# Nanobody variants against THEM4

The target was the acyl-coenzyme A thioesterase THEM4 from Carboxydothermus.

Target sequence: MNEEEKSPNYCFACGKDNPYGLKLEFSYINDEAVAEFTARPEHQGYNGVMHGGLIATLLDEAMAQWLSFNGVRAVTAEMSIKFKKPVPIGVPLTVKGKMIYKKRKIYEMEGYVFGPEEQILAFAVAKFWQTEGEK

Starting nanobody, numbered sequentially rather than by an antibody scheme: QVQLVESGGGLVQPGGSLRLSCAASGFTFDDYRMYWVRQAPGKGPEWLSHMGPDFNVKKYTDSVKGRFTISRDNAKNTLYLQMNSLKPDDTAVYYCVAEPPARPDRVYWGQGTQVTVSS

Folding the sequences together gives this model.
Amino acid sequence: MNEEEKSPNYCFACGKDNPYGLKLEFSYINDEAVAEFTARPEHQGYNGVMHGGLIATLLDEAMAQWLSFNGVRAVTAEMSIKFKKPVPIGVPLTVKGKMIYKKRKIYEMEGYVFGPEEQILAFAVAKFWQTEGEK
Amino acid sequence: QVQLVESGGGLVQPGGSLRLSCAASGFTFDDYRMYWVRQAPGKGPEWLSHMGPDFNVKKYTDSVKGRFTISRDNAKNTLYLQMNSLKPDDTAVYYCVAEPPARPDRVYWGQGTQVTVSS
Repeated sequence: MNEEEKSPNYCFACGKDNPYGLKLEFSYINDEAVAEFTARPEHQGYNGVMHGGLIATLLDEAMAQWLSFNGVRAVTAEMSIKFKKPVPIGVPLTVKGKMIYKKRKIYEMEGYVFGPEEQILAFAVAKFWQTEGEK
Repeated sequence: QVQLVESGGGLVQPGGSLRLSCAASGFTFDDYRMYWVRQAPGKGPEWLSHMGPDFNVKKYTDSVKGRFTISRDNAKNTLYLQMNSLKPDDTAVYYCVAEPPARPDRVYWGQGTQVTVSS
């Protein structure tokens, strides 16, 4: 197994060493994982608007980071996303993830991409399956 | 500006049903997580049920699961609570609570509506 492929520092979303990565930096505030992000032109899908797949990456990472802050190792089992408004390039965004419900090894999570006026631009619900602790 | 007005409470016999409504204004209703909370005399608030902004994801506390149904109509800016199989222990003031998505520590409360379950 390649050490670089095992390392979270090569993670596309939060890895500091991935030269093509988003380099998201999350903090844990009021029981939420929170990061600031401003999309660059190389993140666009249609002209001036962030690619939907990269928006999905923001949402998935925010929810995963909440789990990491809470000592939970888990994998995304399913995710549903609503793209409510275009996410413009060059506009400061706030990305948040939080836990809504836990039963046994399943964590039900929500993720948000907010624009400058605290308006939801994208929203996700997801189920994560805990992979450590009880095998 | 933010307003939540509950209605539909009243006196009902055990085993009966009521449907509560909460009319909302002054915010983008679609984006808010909505809650029903009740407070019986001499007790702390009990957070009964909530519903996220999209996907019709609904959660319930065990005391009401299977008897109460939360729903929302985003076109009418209205939250509902259908209450079936009511018991005397359900007697309380019922509140609609709105949680802003960006600032969940700044929830807004309605005035409440009284539900009394009594023979």

Every structure and outcome here is a computed prediction, and none was checked by experiment.

## 1. A102F

The A102F variant was predicted to lose affinity relative to the starting design, the first incumbent. In the binder's CDR3, A102 had rested against target F114 and E118 and made a backbone hydrogen bond to target K96. With the larger aromatic side chain, the binder could not be placed reliably, so no particular contact could be blamed.

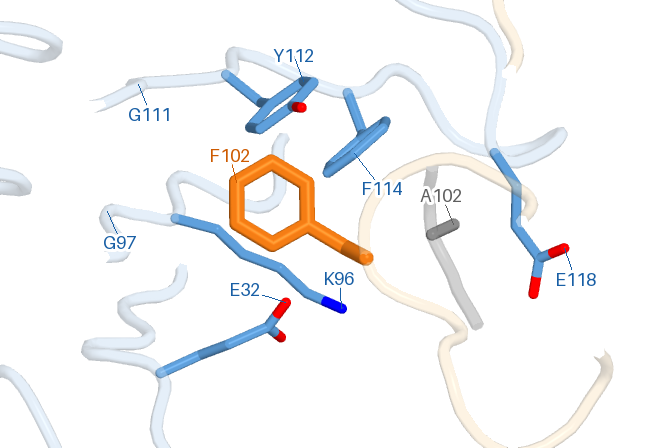
A102F laid onto the earlier design's pose near target K96, F114 and E118, with the old side chain gray, the new one orange and target residues blue. The close-ups each come from a single predicted structure, whose polar contacts are dashed; the description keeps to bonds found in a majority of the models.

## 2. P53F

With P53F, the binder's predicted affinity fell. P53 in CDR2 had lain against target F123. Phenylalanine might have stacked there, but the variant had no dependable docking position. The compact proline ring may have both fitted that surface and held the loop in shape.

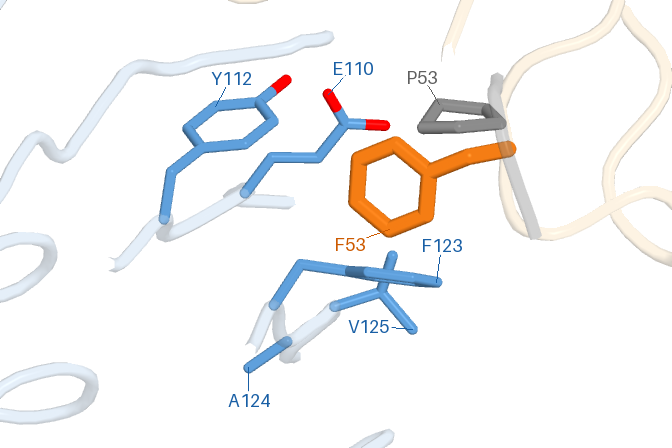
P53F beside target Y112, F123 and V125.

## 3. R33N

Against the incumbent, the modelled binding outcome for R33N was a loss. R33 in CDR1 had formed a salt bridge with target E110 while sitting near the like charge of target K98. The short, neutral asparagine left the binding mode uncertain, suggesting that the bridge was worth more than relief from that repulsion.

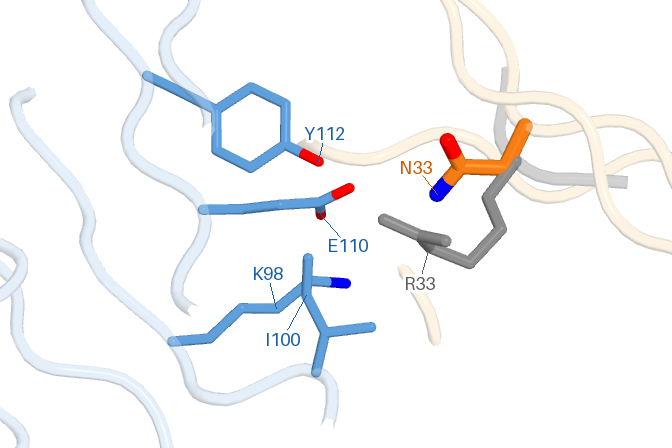
R33N among target K98, I100, E110 and Y112.

## 4. D54E

The D54E variant was predicted to gain affinity. D54 in CDR2 had contacted target K82 and F123 and formed salt bridges with target K82 and K84. E54 kept both packing contacts but only the K84 bridge. The extra methylene may have let the acid sit more comfortably, though the contacts alone did not explain the gain. This variant became the incumbent.

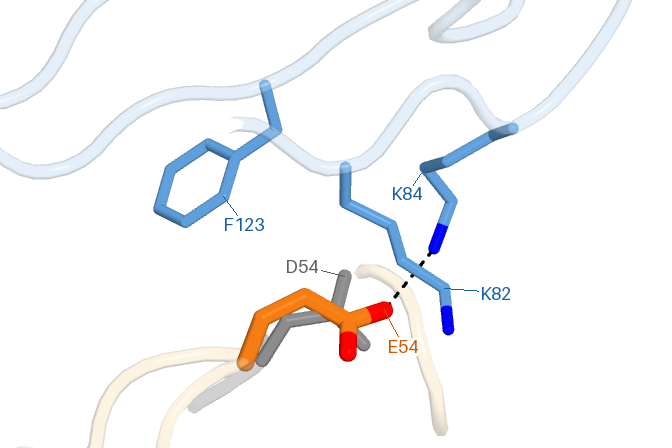
D54E with target K82, K84 and F123.

## 5. K59H

With K59H, the computed affinity rose. Binder K59, in CDR2, had leaned on target Y101 and paired with the charge of target E108. H59 stayed against Y101 and hydrogen-bonded to E108 instead. A flat, less flexible ring plausibly suited the tyrosine while still offering the acid a polar partner. The incumbent now carried D54E and K59H.

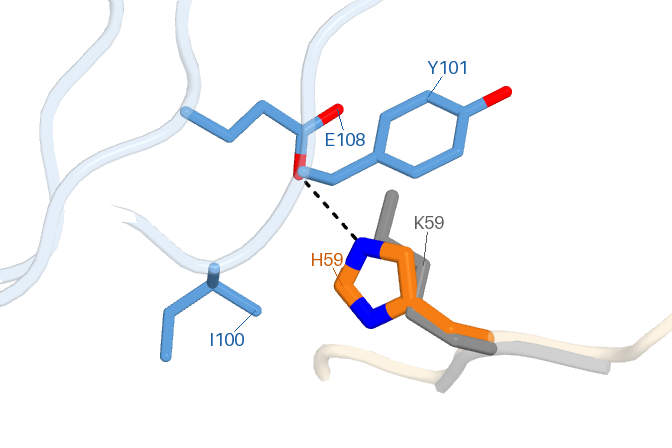
K59H with target I100, Y101 and E108.

## 6. A102F

On this new background, the predicted binding outcome for A102F was a large loss. Alanine had still held its backbone hydrogen bond to target K96 and its contacts with target F114 and E118. Phenylalanine again left the complex poorly defined, so the two CDR2 swaps had evidently not helped CDR3 accommodate it.

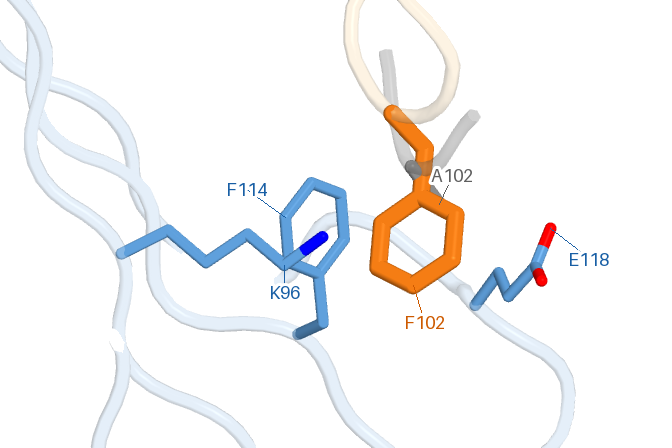
A102F near target K96, F114 and E118.

## 7. D30Y and R103L

The variant combining D30Y and R103L was predicted to lose much of its affinity. In CDR1, D30 had only grazed target K84, whereas Y30 lay against it. In CDR3, L103 kept arginine's contact with target E118 but could not keep the salt bridge. Leaving that acid beside a hydrocarbon side chain was a plausible cost, but neither swap was tried alone.

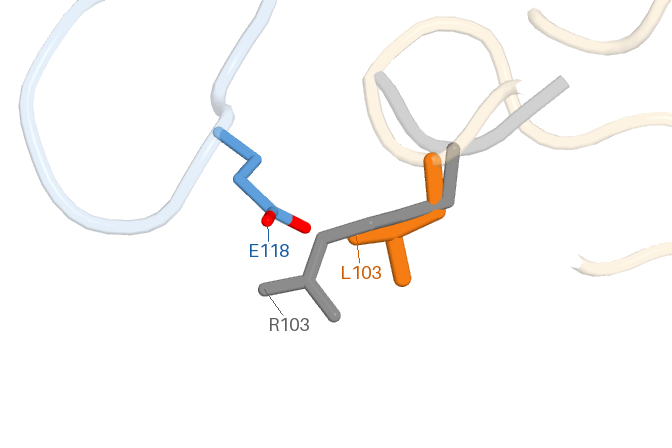
R103L beside target E118.

## 8. D30S and P101M

With D30S and P101M together, the modelled affinity fell sharply. Binder S30 brushed target K84 just as aspartate had. In CDR3, M101 touched the same target residues as proline, Y112, F114 and I120, and binder R33 added a hydrogen bond to Y112. These contacts did not account for the drop. Lost loop rigidity or the missing negative charge could have contributed.

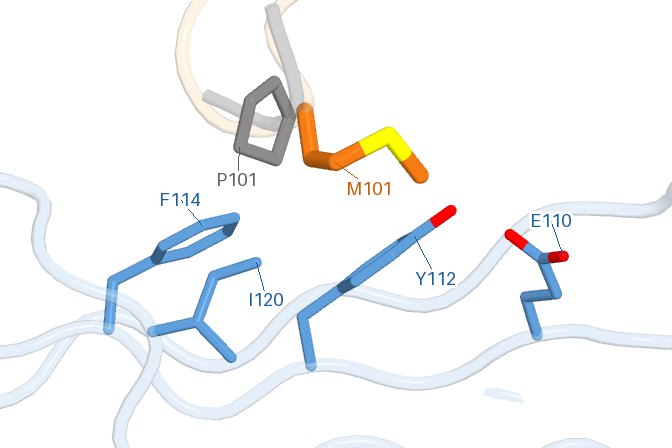
P101M among target E110, Y112, F114 and I120.

## 9. R33T

The computed binding outcome for R33T was a heavy loss against the incumbent. Binder R33 had bridged to target E110 and lain along target I100, still close to target K98. Threonine had neither the reach nor the charge to replace it, and no convincing complex emerged. As with asparagine, a small polar group appeared insufficient.

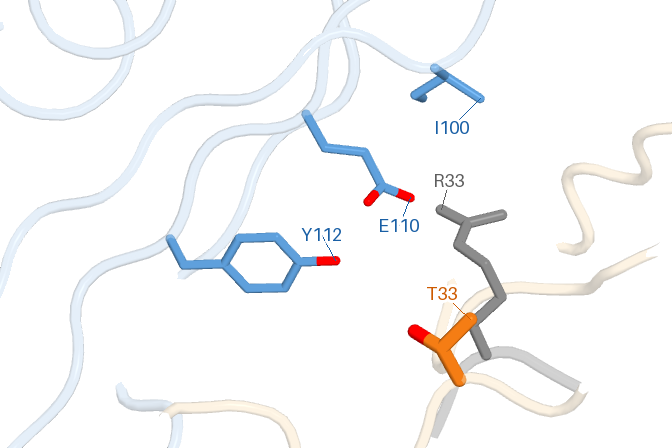
R33T near target I100, E110 and Y112.

## 10. P100N and A102F

The variant pairing P100N with A102F was predicted to gain affinity. Neither proline nor asparagine at binder position 100 made lasting contact with the target. F102 kept the backbone hydrogen bond to target K96 and the contacts with target F114 and E118, and it added packing against target T94 and K96.

A102F alone had fared much worse on the same background, so P100N made the difference in tolerating it. Removing the proline may have freed CDR3 to seat the ring. P100N was never tried alone, which left its independent value unknown. Both swaps joined the incumbent.

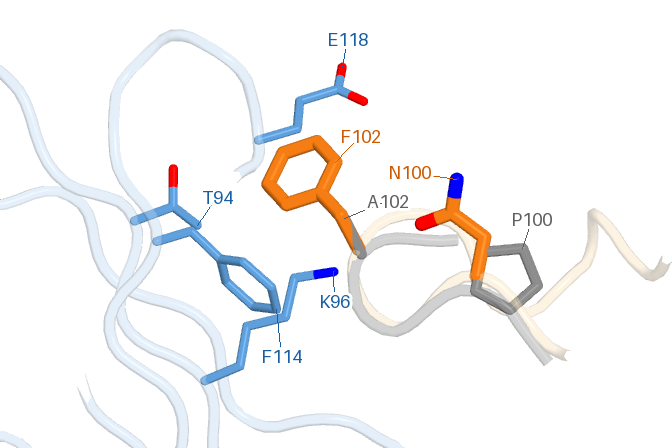
A102F and P100N with target T94, K96, F114 and E118.

## 11. D31I

With D31I, the expected affinity dropped steeply. D31 in CDR1 had formed a salt bridge with target K84 and touched target I120. Isoleucine might have suited I120, but it offered the lysine no countercharge, and the binder's placement became unreliable. The acid seemed to matter more than added hydrophobic surface.

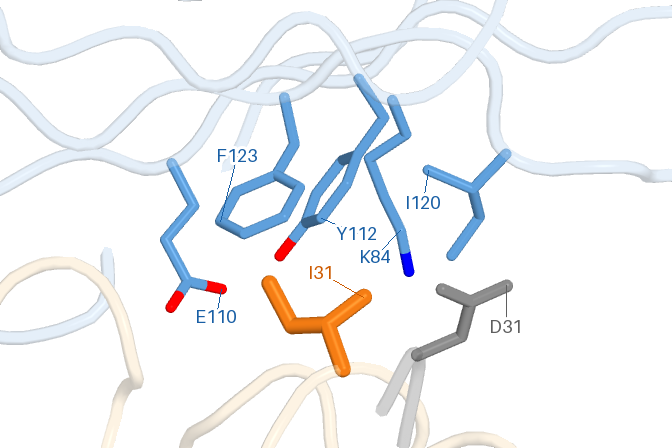
D31I near target K84, I120 and F123.

## 12. F55M

Compared with the incumbent, the predicted binding outcome for F55M was a large loss. F55 in CDR2 had covered target S80, I81, K82, F123 and V125, whereas M55 held no consistent contact. Binder R33 and P53 picked up contacts with target Y112, but binder E99 lost its salt bridge to target K98 and binder P101 left target I120. The broad aromatic ring apparently anchored the interface in a way a flexible methionine could not.

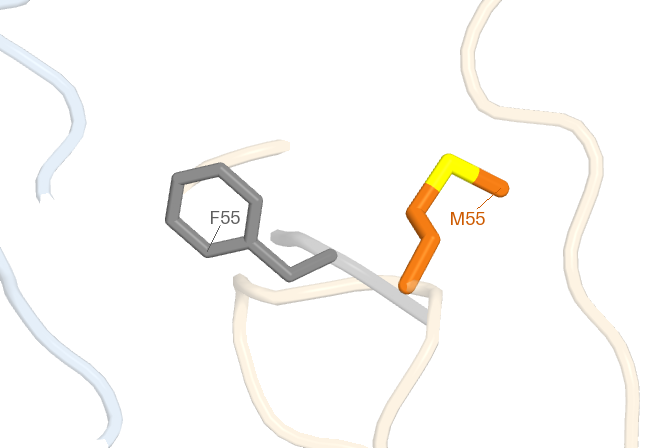
F55M with the old binder laid onto the new pose, where no target residue is close enough to be drawn.

## 13. G52N

The G52N variant was predicted to lose a great deal of affinity. G52 in CDR2 had scarcely reached target E110. N52 hydrogen-bonded to that acid and touched target F123, while binder P101 lost contact with target I120. The new local contacts may have come at the price of displacing the binder or distorting a loop that relied on glycine.

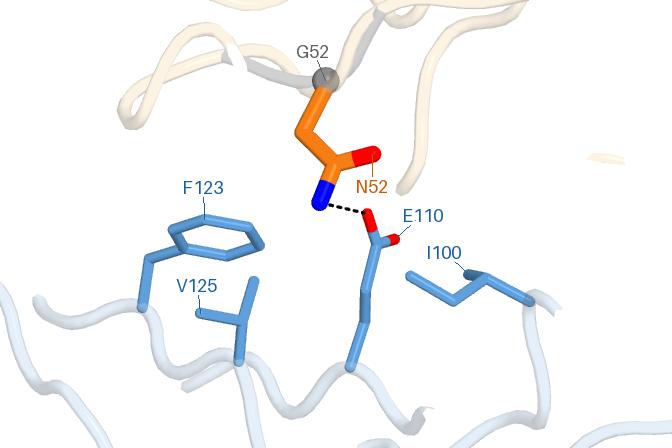
G52N among target I100, E110, F123 and V125.

## 14. R33I

With R33I, the computed affinity fell substantially. Isoleucine removed the like-charge pairing with target K98 along with the salt bridge to target E110, and the docking became indeterminate. Polar and hydrophobic replacements had now both fared poorly, pointing to arginine's length and positive charge as the useful features.

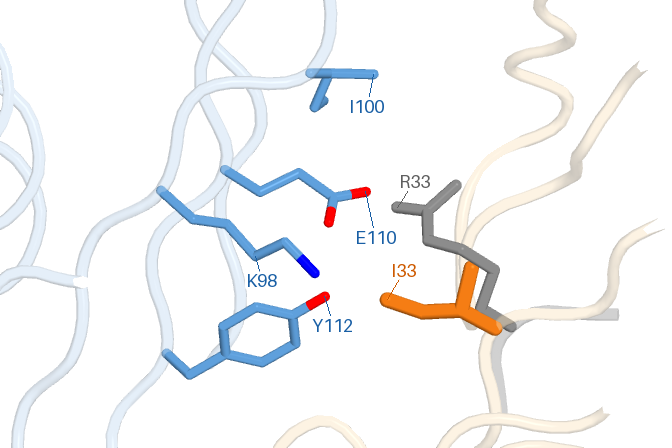
R33I among target K98, I100, E110 and Y112.

## 15. D30S and G52P

The modelled binding outcome for D30S with G52P was a loss against the incumbent. Binder S30 remained marginal to target K84, while binder P52 met target V125 in place of glycine's faint contact with target E110. Binder R33 gained a hydrogen bond to target Y112, and binder E54 and F55 gained packing against target K84 and A124, respectively.

As with G52N, however, binder P101 lost target I120. That hinted that a side chain at position 52 shifted the interface, although D30S could also have contributed.

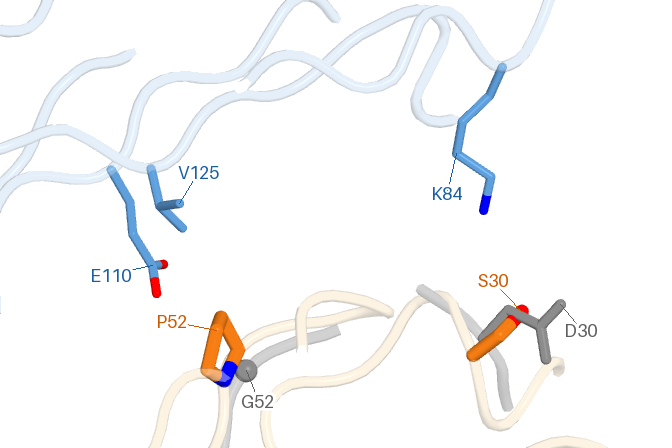
G52P and D30S with target K84, E110 and V125.

## 16. D31G and F102Y

The variant carrying D31G and F102Y was predicted to bind far more weakly. Binder D31 had engaged target K84 and I120, and binder F102 had rested on target T94, K96, F114 and E118. The variant could not be docked with any certainty. Losing the acid fitted the D31I result, but the tyrosine's added hydroxyl could not be judged separately.

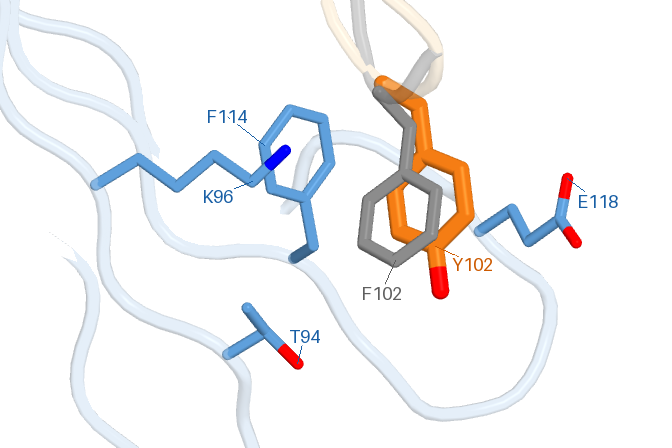
F102Y with target T94, K96, F114 and E118.

## The final design

The best design overall was variant 10, carrying D54E, K59H, P100N and A102F. Its predicted binding was far better than that of the starting design, and its interface was modelled with moderate confidence.

Final sequence: QVQLVESGGGLVQPGGSLRLSCAASGFTFDDYRMYWVRQAPGKGPEWLSHMGPEFNVKHYTDSVKGRFTISRDNAKNTLYLQMNSLKPDDTAVYYCVAENPFRPDRVYWGQGTQVTVSS

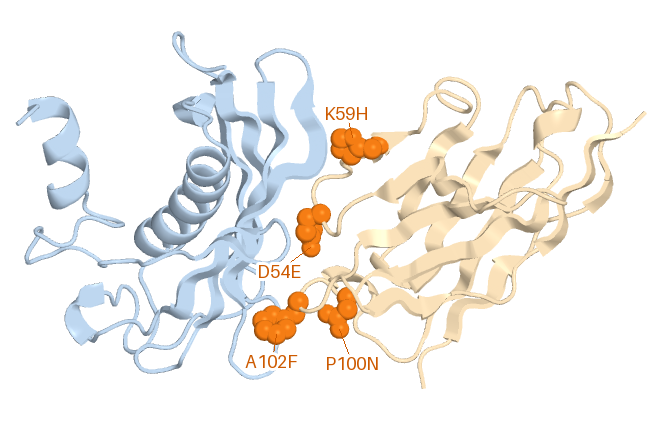
The final complex, with the target pale blue, the binder pale orange and side chains that differ from the start shown as orange spheres.

## What the target wanted

The predictions favored a binder that covered the target's strands with rings and matched the surrounding charges. Binder F55 supplied the main aromatic anchor around target F123 and V125, with P53 alongside. In CDR3, P101 covered target F114 and I120, and F102 reached across target T94, K96, F114 and E118, but phenylalanine was favored there only together with P100N.

Among the charged positions, the models preferred acids at binder 31 and 54 facing target K84, with glutamate at 54, and arginine at 33 facing target E110. Histidine suited binder 59, lying against target I100 and Y101 and hydrogen-bonding to target E108. The salt bridges from binder E99 to target K98 and from binder R103 to target E118 also remained, though neither was tested in isolation.

The predictions argued against neutralizing binder D31 or R33, trading F55 for a flexible chain, putting a bulky ring at 53 or adding a side chain at G52. Extra contacts alone were a poor guide, since several variants gained them and still lost predicted affinity.